# Side-chain swaps in a nanobody against a Deinococcus glycosyltransferase

Our target was a glycosyltransferase family 4 protein from Deinococcus, possibly a single domain of it: MSPLYRARPWPLRPRKNQLAAVWAARQASDLDFVFVGDMDSGGGRLAQQLARTQPNVQFWGRRWDMPDLYRAADVLLQPTLAENQSLVTLEALASGLPLVTTPIPAQRELVQDGQTGLLVPPQPALLARALRALAAHPEQARRYGAAAREWVLDHHSLDQTVGQVAQAFAEATQ

Our starting binder was this nanobody, numbered sequentially along the chain: EVQLVESGGGLVQAGGSLRLSCVASGIIIEDYLLAWYRQPPGNERDWVATIVDDDLSYADSVKGRFTVSRDNAKNTLYLQMNSLEPEDTATYYCWDLDNLIWGQGTLVTVSS

Every structure and binding change here was computed, and none was measured.

## Leu97→Trp and Leu100→Asp

Relative to the starting design, our first incumbent, Leu97→Trp with Leu100→Asp was predicted to strongly disfavor complex formation. Both leucines sat in the binder's CDR3. Leu97 had rested on the target's Leu118 and Ala130, and Leu100 among its Leu118, Ala133, Leu134, His137, Gln140 and Tyr144. The candidate had no reliable pose, but extra bulk and a charge plausibly suited this largely greasy patch poorly.

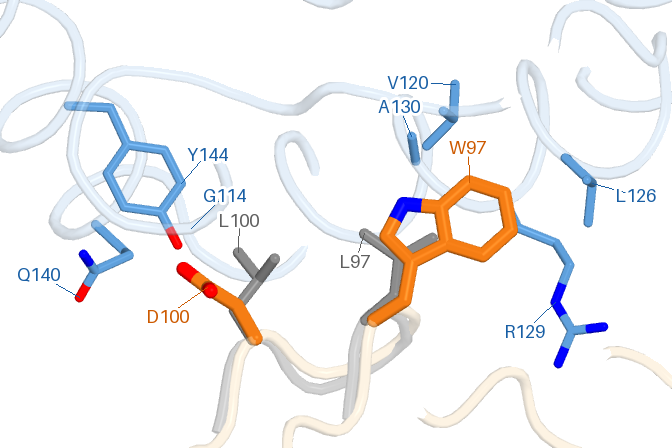
Leu97→Trp and Leu100→Asp on the earlier pose, near target Val120, Ala130 and Tyr144, with old side chains gray, new ones orange and target residues blue. Each close-up shows one of several predicted models, with close polar atoms joined by dashes; the description keeps to bonds found in a majority of the models.

## Leu97→Ile and Asn99→Asp

With Leu97→Ile and Asn99→Asp applied, predicted binding was reduced. The binder's Asn99, also in CDR3, had only grazed the target's His137. Isoleucine kept position 97 hydrophobic but branches nearer the backbone, so shape may have mattered. With the pose uncertain, we could not separate that from the new charge.

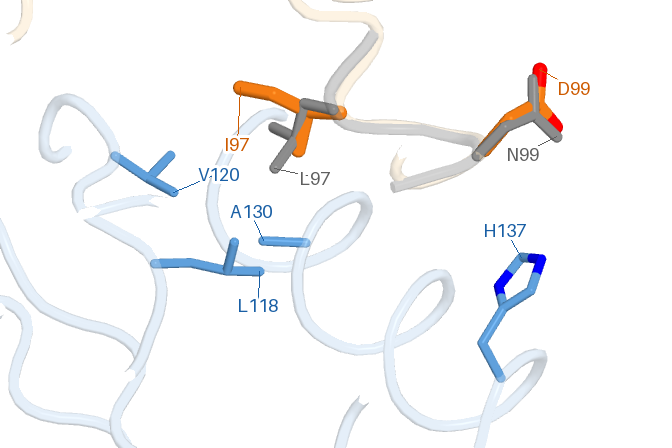
Leu97→Ile and Asn99→Asp, with target Leu118, Ala130 and His137.

## Leu97→Arg and Leu100→Lys

The computed call for Leu97→Arg with Leu100→Lys was a large loss. No dependable pose emerged. Burying a charge costs it its surrounding water, and these swaps put two where leucines had covered the target's Leu118, close to its positive Arg129.

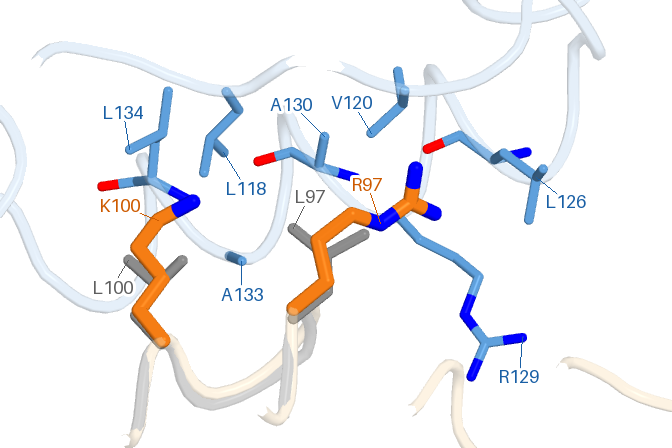
Leu97→Arg and Leu100→Lys on the earlier pose, with target Leu118, Arg129 and Leu134.

## Asp31→Leu and Leu100→Pro

The predicted consequence of Asp31→Leu with Leu100→Pro was greatly weakened binding. The binder's Asp31, in CDR1, had made a backbone hydrogen bond with the target's Arg129, which a new side chain need not abolish. Proline, though, lacks leucine's reach and constrains a loop. That made it the likelier culprit, although the candidate could not be placed reliably.

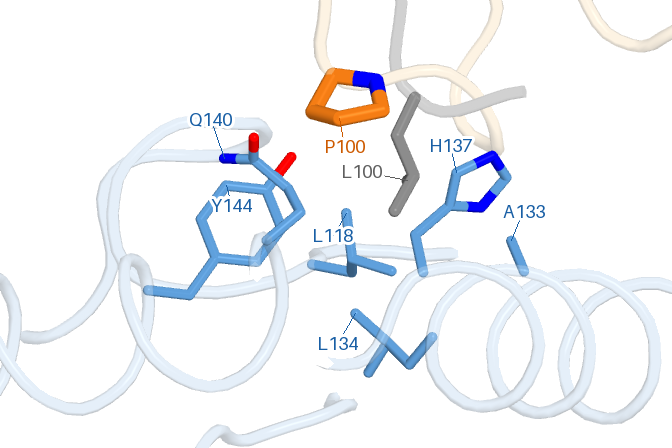
Leu100→Pro on the earlier pose, with target Leu118, Leu134 and Tyr144.

## Leu33→Gly and Leu100→Tyr

What happened with Leu33→Gly and Leu100→Tyr? Modelled binding went down sharply. The binder's Leu33, in CDR1, had brushed the target's Leu126 and Arg129. Glycine removed that side chain, while tyrosine perhaps overfilled the space at position 100. No convincing pose was available to check either idea.

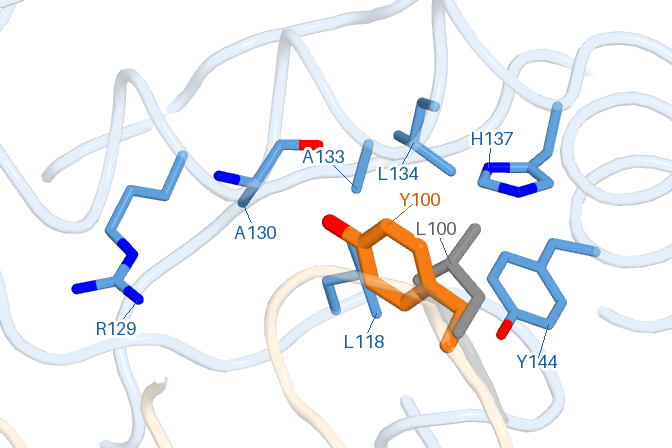
Leu100→Tyr on the earlier pose, with target Leu118, Ala133 and Leu134.

## Tyr32→Gly and Asp55→Thr

Relative to the incumbent, Tyr32→Gly with Asp55→Thr was predicted to strongly favor complex formation, and this candidate took over. The swapped residues' contacts did not explain why. Binder position 32, in CDR1, skimmed the target's Arg129 before and after, and position 55, in CDR2, had no lasting contact either way. The neighboring Leu33 now lay against Arg129, so the loop may have settled differently.

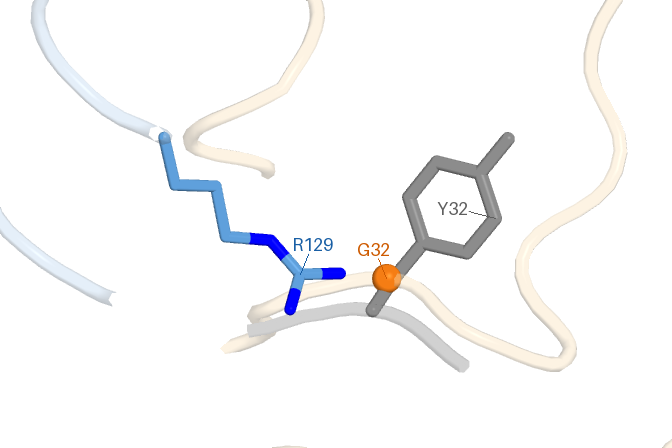
Tyr32→Gly, with target Arg129.

## Ile29→Val and Asn99→Ser

With Ile29→Val and Asn99→Ser applied, binding was expected to be reduced. Neither residue at binder position 29, in CDR1, held a contact, and serine grazed the target's His137 just as asparagine had. Elsewhere, however, the binder's Leu100 came away from the target's Leu134, suggesting an indirect cost.

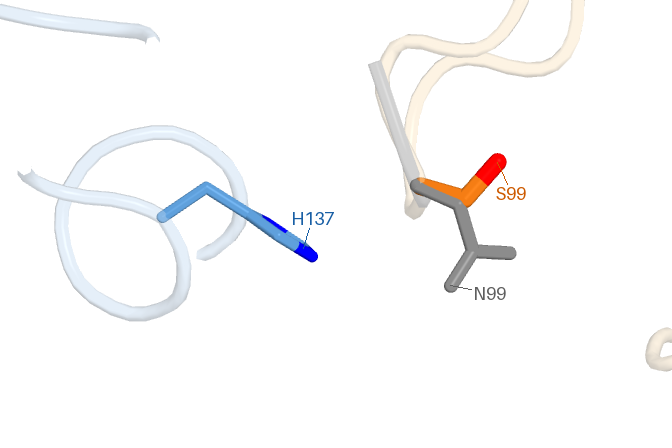
Asn99→Ser, with target His137.

## Leu33→Tyr and Asn99→Ser

The computed call for Leu33→Tyr with Asn99→Ser was a large gain, making this the new incumbent. Where the binder's Leu33 had leaned on the target's Arg129, Tyr33 lay across Val120, Pro121 and Leu126, a nonpolar surface well suited to an aromatic ring. The binder's Leu97 also picked up Val120.

Notice that Ser99, still only brushing the target's His137, had also appeared in the previous candidate. That pointed toward the tyrosine, although it was never tested alone.

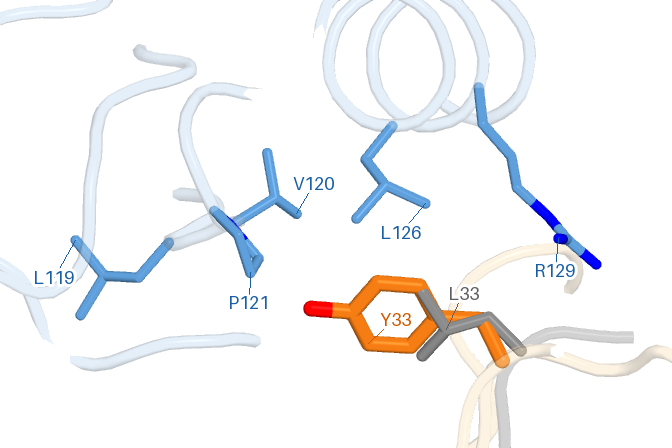
Leu33→Tyr, with target Val120, Pro121, Leu126 and Arg129.

## Leu97→Ile and Ser99→Ile

The predicted consequence of Leu97→Ile with Ser99→Ile was much weaker binding. In the incumbent, Leu97 touched the target's Leu118, Val120, Arg129 and Ala130. Isoleucine kept only Leu118, while position 99 stayed marginal. The binder's Tyr33 also lost Val120 and Pro121, and its framework Trp47 lost the target's Arg108. Leucine's shape apparently helped seat the wider interface.

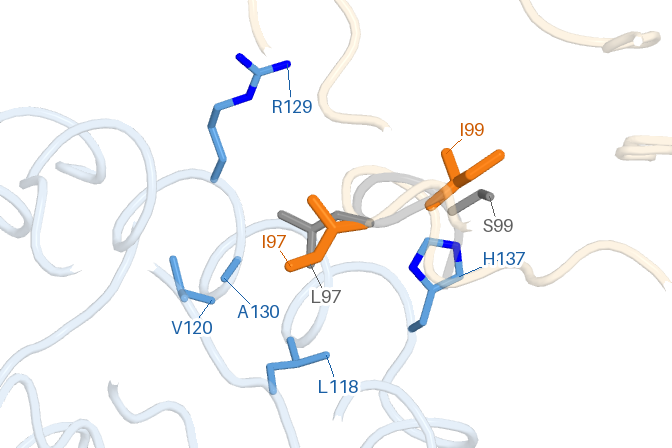
Leu97→Ile and Ser99→Ile, with target Leu118, Val120, Ala130 and His137.

## Tyr33→Ser and Leu97→Trp

With Tyr33→Ser and Leu97→Trp, modelled binding fell steeply. The original binder residues had both rested on the target's Val120. Serine was probably too short to replace the ring, and tryptophan too large for the leucine's place, though there was no trustworthy pose to inspect.

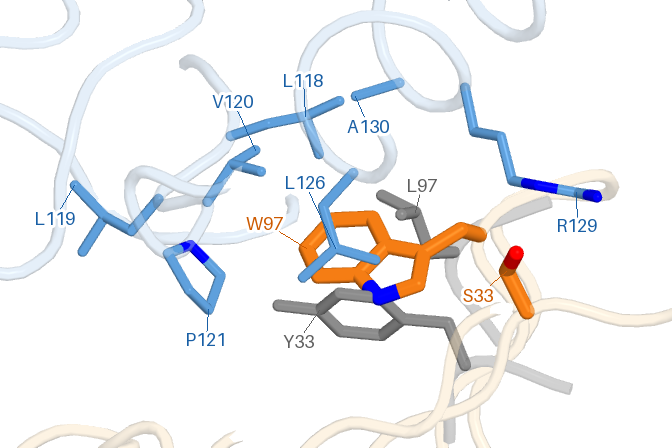
Tyr33→Ser and Leu97→Trp, with target Leu118, Val120, Pro121 and Leu126.

## Ile28→Asn and Gly32→His

Relative to the incumbent, Ile28→Asn with Gly32→His was predicted to leave complex formation essentially unaffected, so the incumbent stayed. Binder position 28, in CDR1, had no persistent contact before or after, and histidine skimmed the target's Arg129 as glycine had. Position 32 therefore did not seem to require a tiny residue.

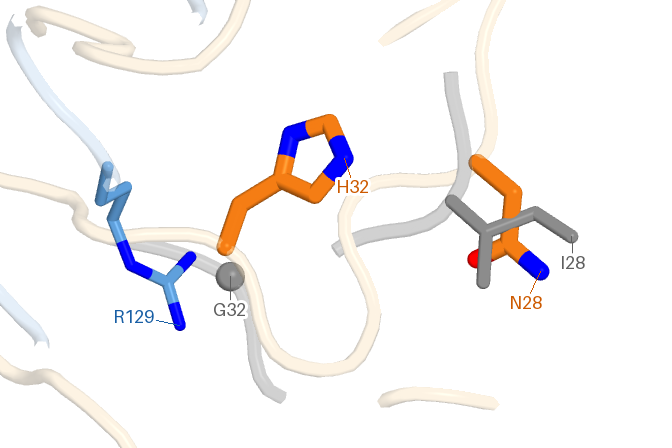
Ile28→Asn and Gly32→His, with target Arg129.

## Ser99→Gly and Leu100→Asn

With Ser99→Gly and Leu100→Asn applied, expected binding was greatly reduced, and the pose became uncertain. Asparagine is roughly leucine's size, but its polar amide was presumably a poor partner for the target's Leu118, Ala133 and Leu134. Glycine had little contact to lose, yet may have loosened CDR3.

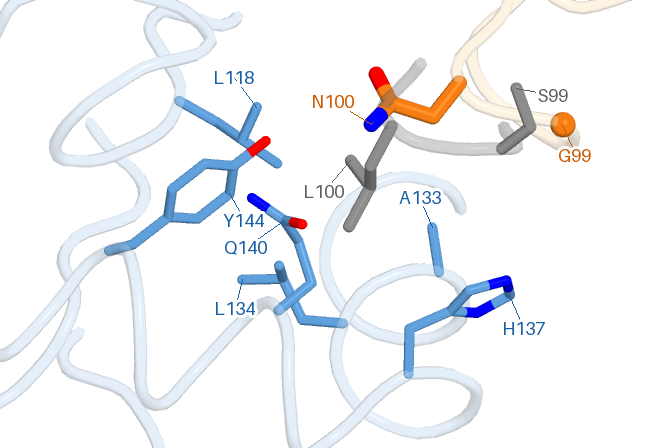
Ser99→Gly and Leu100→Asn, with target Leu118, Leu134 and His137.

## Tyr33→Phe and Asp98→Val

The computed call for Tyr33→Phe with Asp98→Val was a heavy loss. The binder's Asp98, in CDR3, had formed a salt bridge with the target's Arg129, which valine cannot do. Phenylalanine kept the ring at position 33 and dropped only the hydroxyl. The missing charge was the more obvious suspect, but without a reliable pose, neither swap could be cleared.

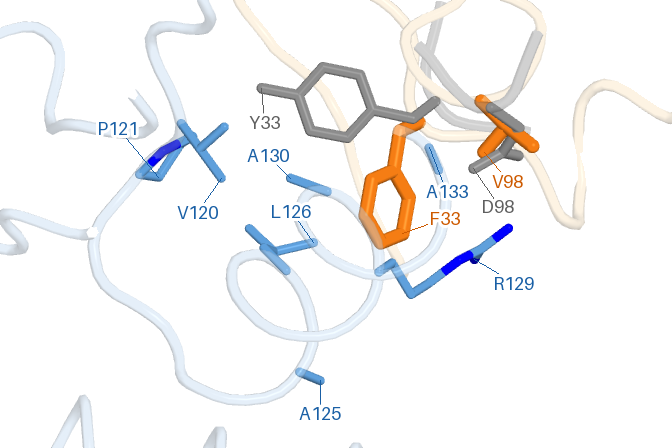
Tyr33→Phe and Asp98→Val, with target Val120, Pro121 and Arg129.

## Gly32→Lys and Val52→Pro

The predicted consequence of Gly32→Lys with Val52→Pro was severely weakened binding. Lysine brought a positive charge close to the target's Arg129, probably repelling it. In CDR2, proline gave up valine's light touch on the target's Leu126 and Arg129. Farther away, the binder's Trp95, Leu97 and Leu100 lost the target's Gly114, Leu118 and Leu134, respectively.

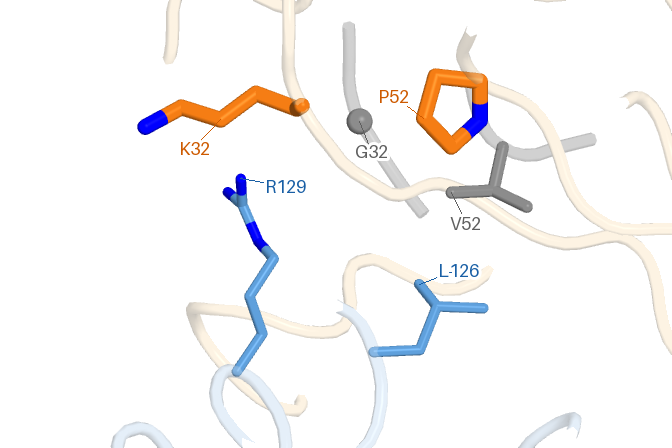
Gly32→Lys and Val52→Pro, with target Leu126 and Arg129.

## Tyr33→Ile and Leu100→Gly

What happened with Tyr33→Ile and Leu100→Gly? Predicted binding dropped a long way, and no credible pose remained. Isoleucine probably could not span the target's Val120, Pro121 and Leu126 as the ring had, and glycine offered nothing to fill the space beside Ala133 and Leu134.

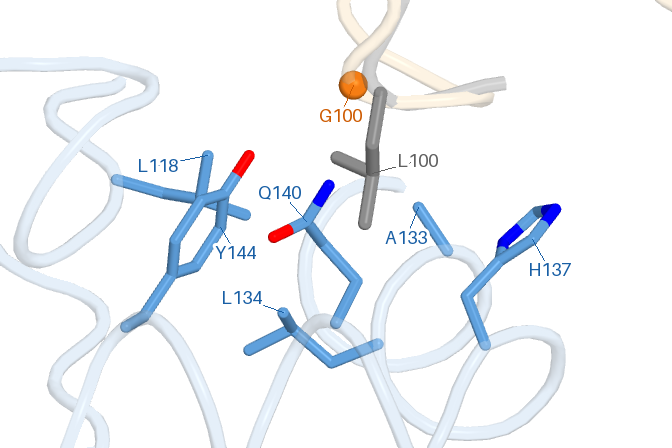
Leu100→Gly on the earlier pose, with target Leu118, Ala133 and Leu134.

## Tyr33→Phe and Leu100→Phe

Relative to the incumbent, Tyr33→Phe with Leu100→Phe was predicted to strongly disfavor complex formation. Both swaps look conservative, yet the candidate could not be positioned with confidence. A flat ring may have fitted badly against the target's Leu118 and Leu134, or the hydroxyl of the binder's Tyr33 may have mattered more than its contacts suggested.

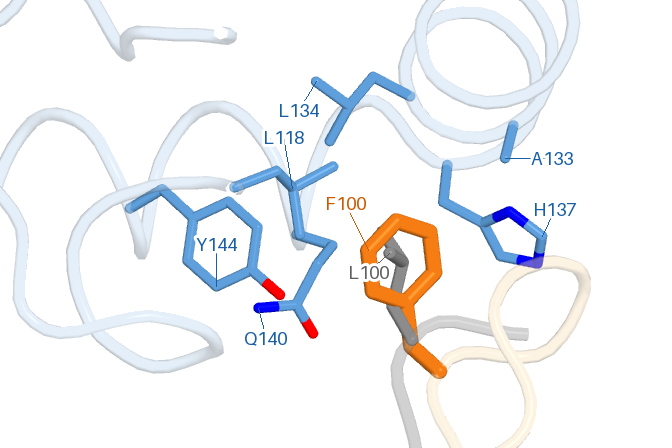
Leu100→Phe, with target Leu118, Leu134 and His137.

## Asp98→Tyr and Leu100→Phe

With Asp98→Tyr and Leu100→Phe applied, modelled binding was sharply reduced. This pair removed the acidic partner of the target's Arg129 and put two rings into CDR3. Lost attraction and crowding were both plausible, and the pose was too uncertain to choose between them.

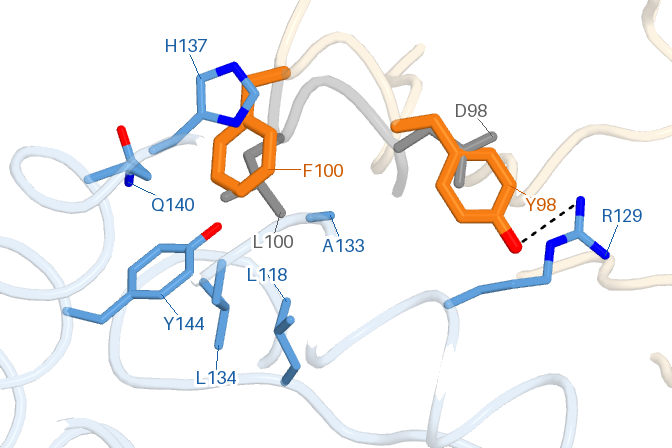
Asp98→Tyr and Leu100→Phe, with target Leu118, Arg129 and Leu134.

## Asp98→Phe and Ser99→Asn

The computed call for Asp98→Phe with Ser99→Asn was a large loss. Phenylalanine lay against the target's Arg129 in place of the salt bridge, while position 99 still just brushed His137. The binder's Trp95 gained a hydrogen bond to the target's Asp113, but Tyr33 lost Val120 and Leu126, and Leu97 lost Arg129. Touching the arginine was apparently no substitute for pairing with its charge.

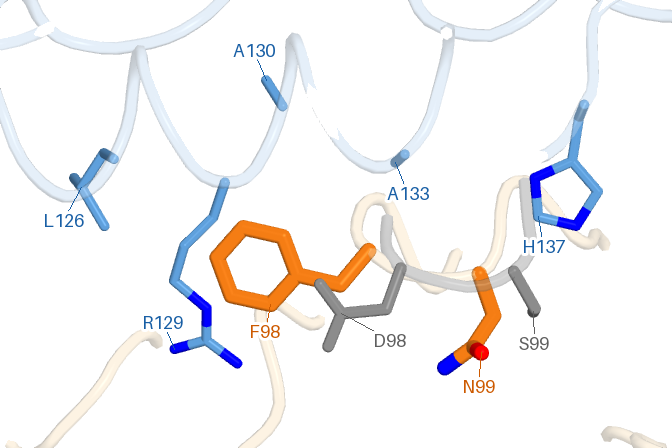
Asp98→Phe and Ser99→Asn, with target Arg129 and His137.

## The resulting design and what the predictions favored

The best design carried Tyr32→Gly, Leu33→Tyr, Asp55→Thr and Asn99→Ser. It had a confidently modelled interface and was predicted to bind far better than the start.

Its sequence was: EVQLVESGGGLVQAGGSLRLSCVASGIIIEDGYLAWYRQPPGNERDWVATIVDDTLSYADSVKGRFTVSRDNAKNTLYLQMNSLEPEDTATYYCWDLDSLIWGQGTLVTVSS

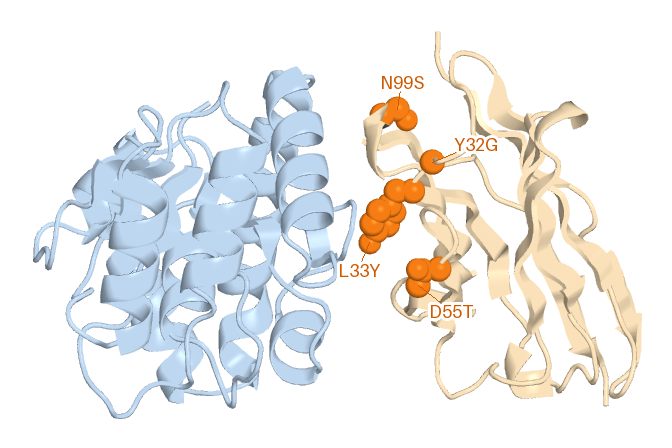
The whole final complex, with the target pale blue, the binder pale orange and the side chains that differ from the start as orange spheres.

So what did this target want? The predictions favored nonpolar side chains of the right shape, with one well-placed charge. That meant binder Leu97 on the target's Leu118, Val120, Arg129 and Ala130, and Leu100 among Leu118, Ala133, Leu134, His137 and Gln140. It also meant Tyr33 across Val120, Pro121 and Leu126, and an acidic Asp98 facing Arg129.

Around that core, the binder's Asp31 kept its backbone hydrogen bond with Arg129, and Trp95 rested on the target's Gly114 and Leu118. From the framework, Tyr37, Arg45 and Trp102 hydrogen-bonded to the target's Asp113, Gln115 and Gly114 backbone, respectively, while Trp47 lay against Arg108. These tryptophans and framework residues were never varied.

Because swaps always came in pairs, the evidence on any one position was indirect. Still, the predictions argued against replacing either leucine, even with another hydrophobic residue, against giving up Tyr33 or the charge of Asp98, and against placing a positive charge beside the target's Arg129.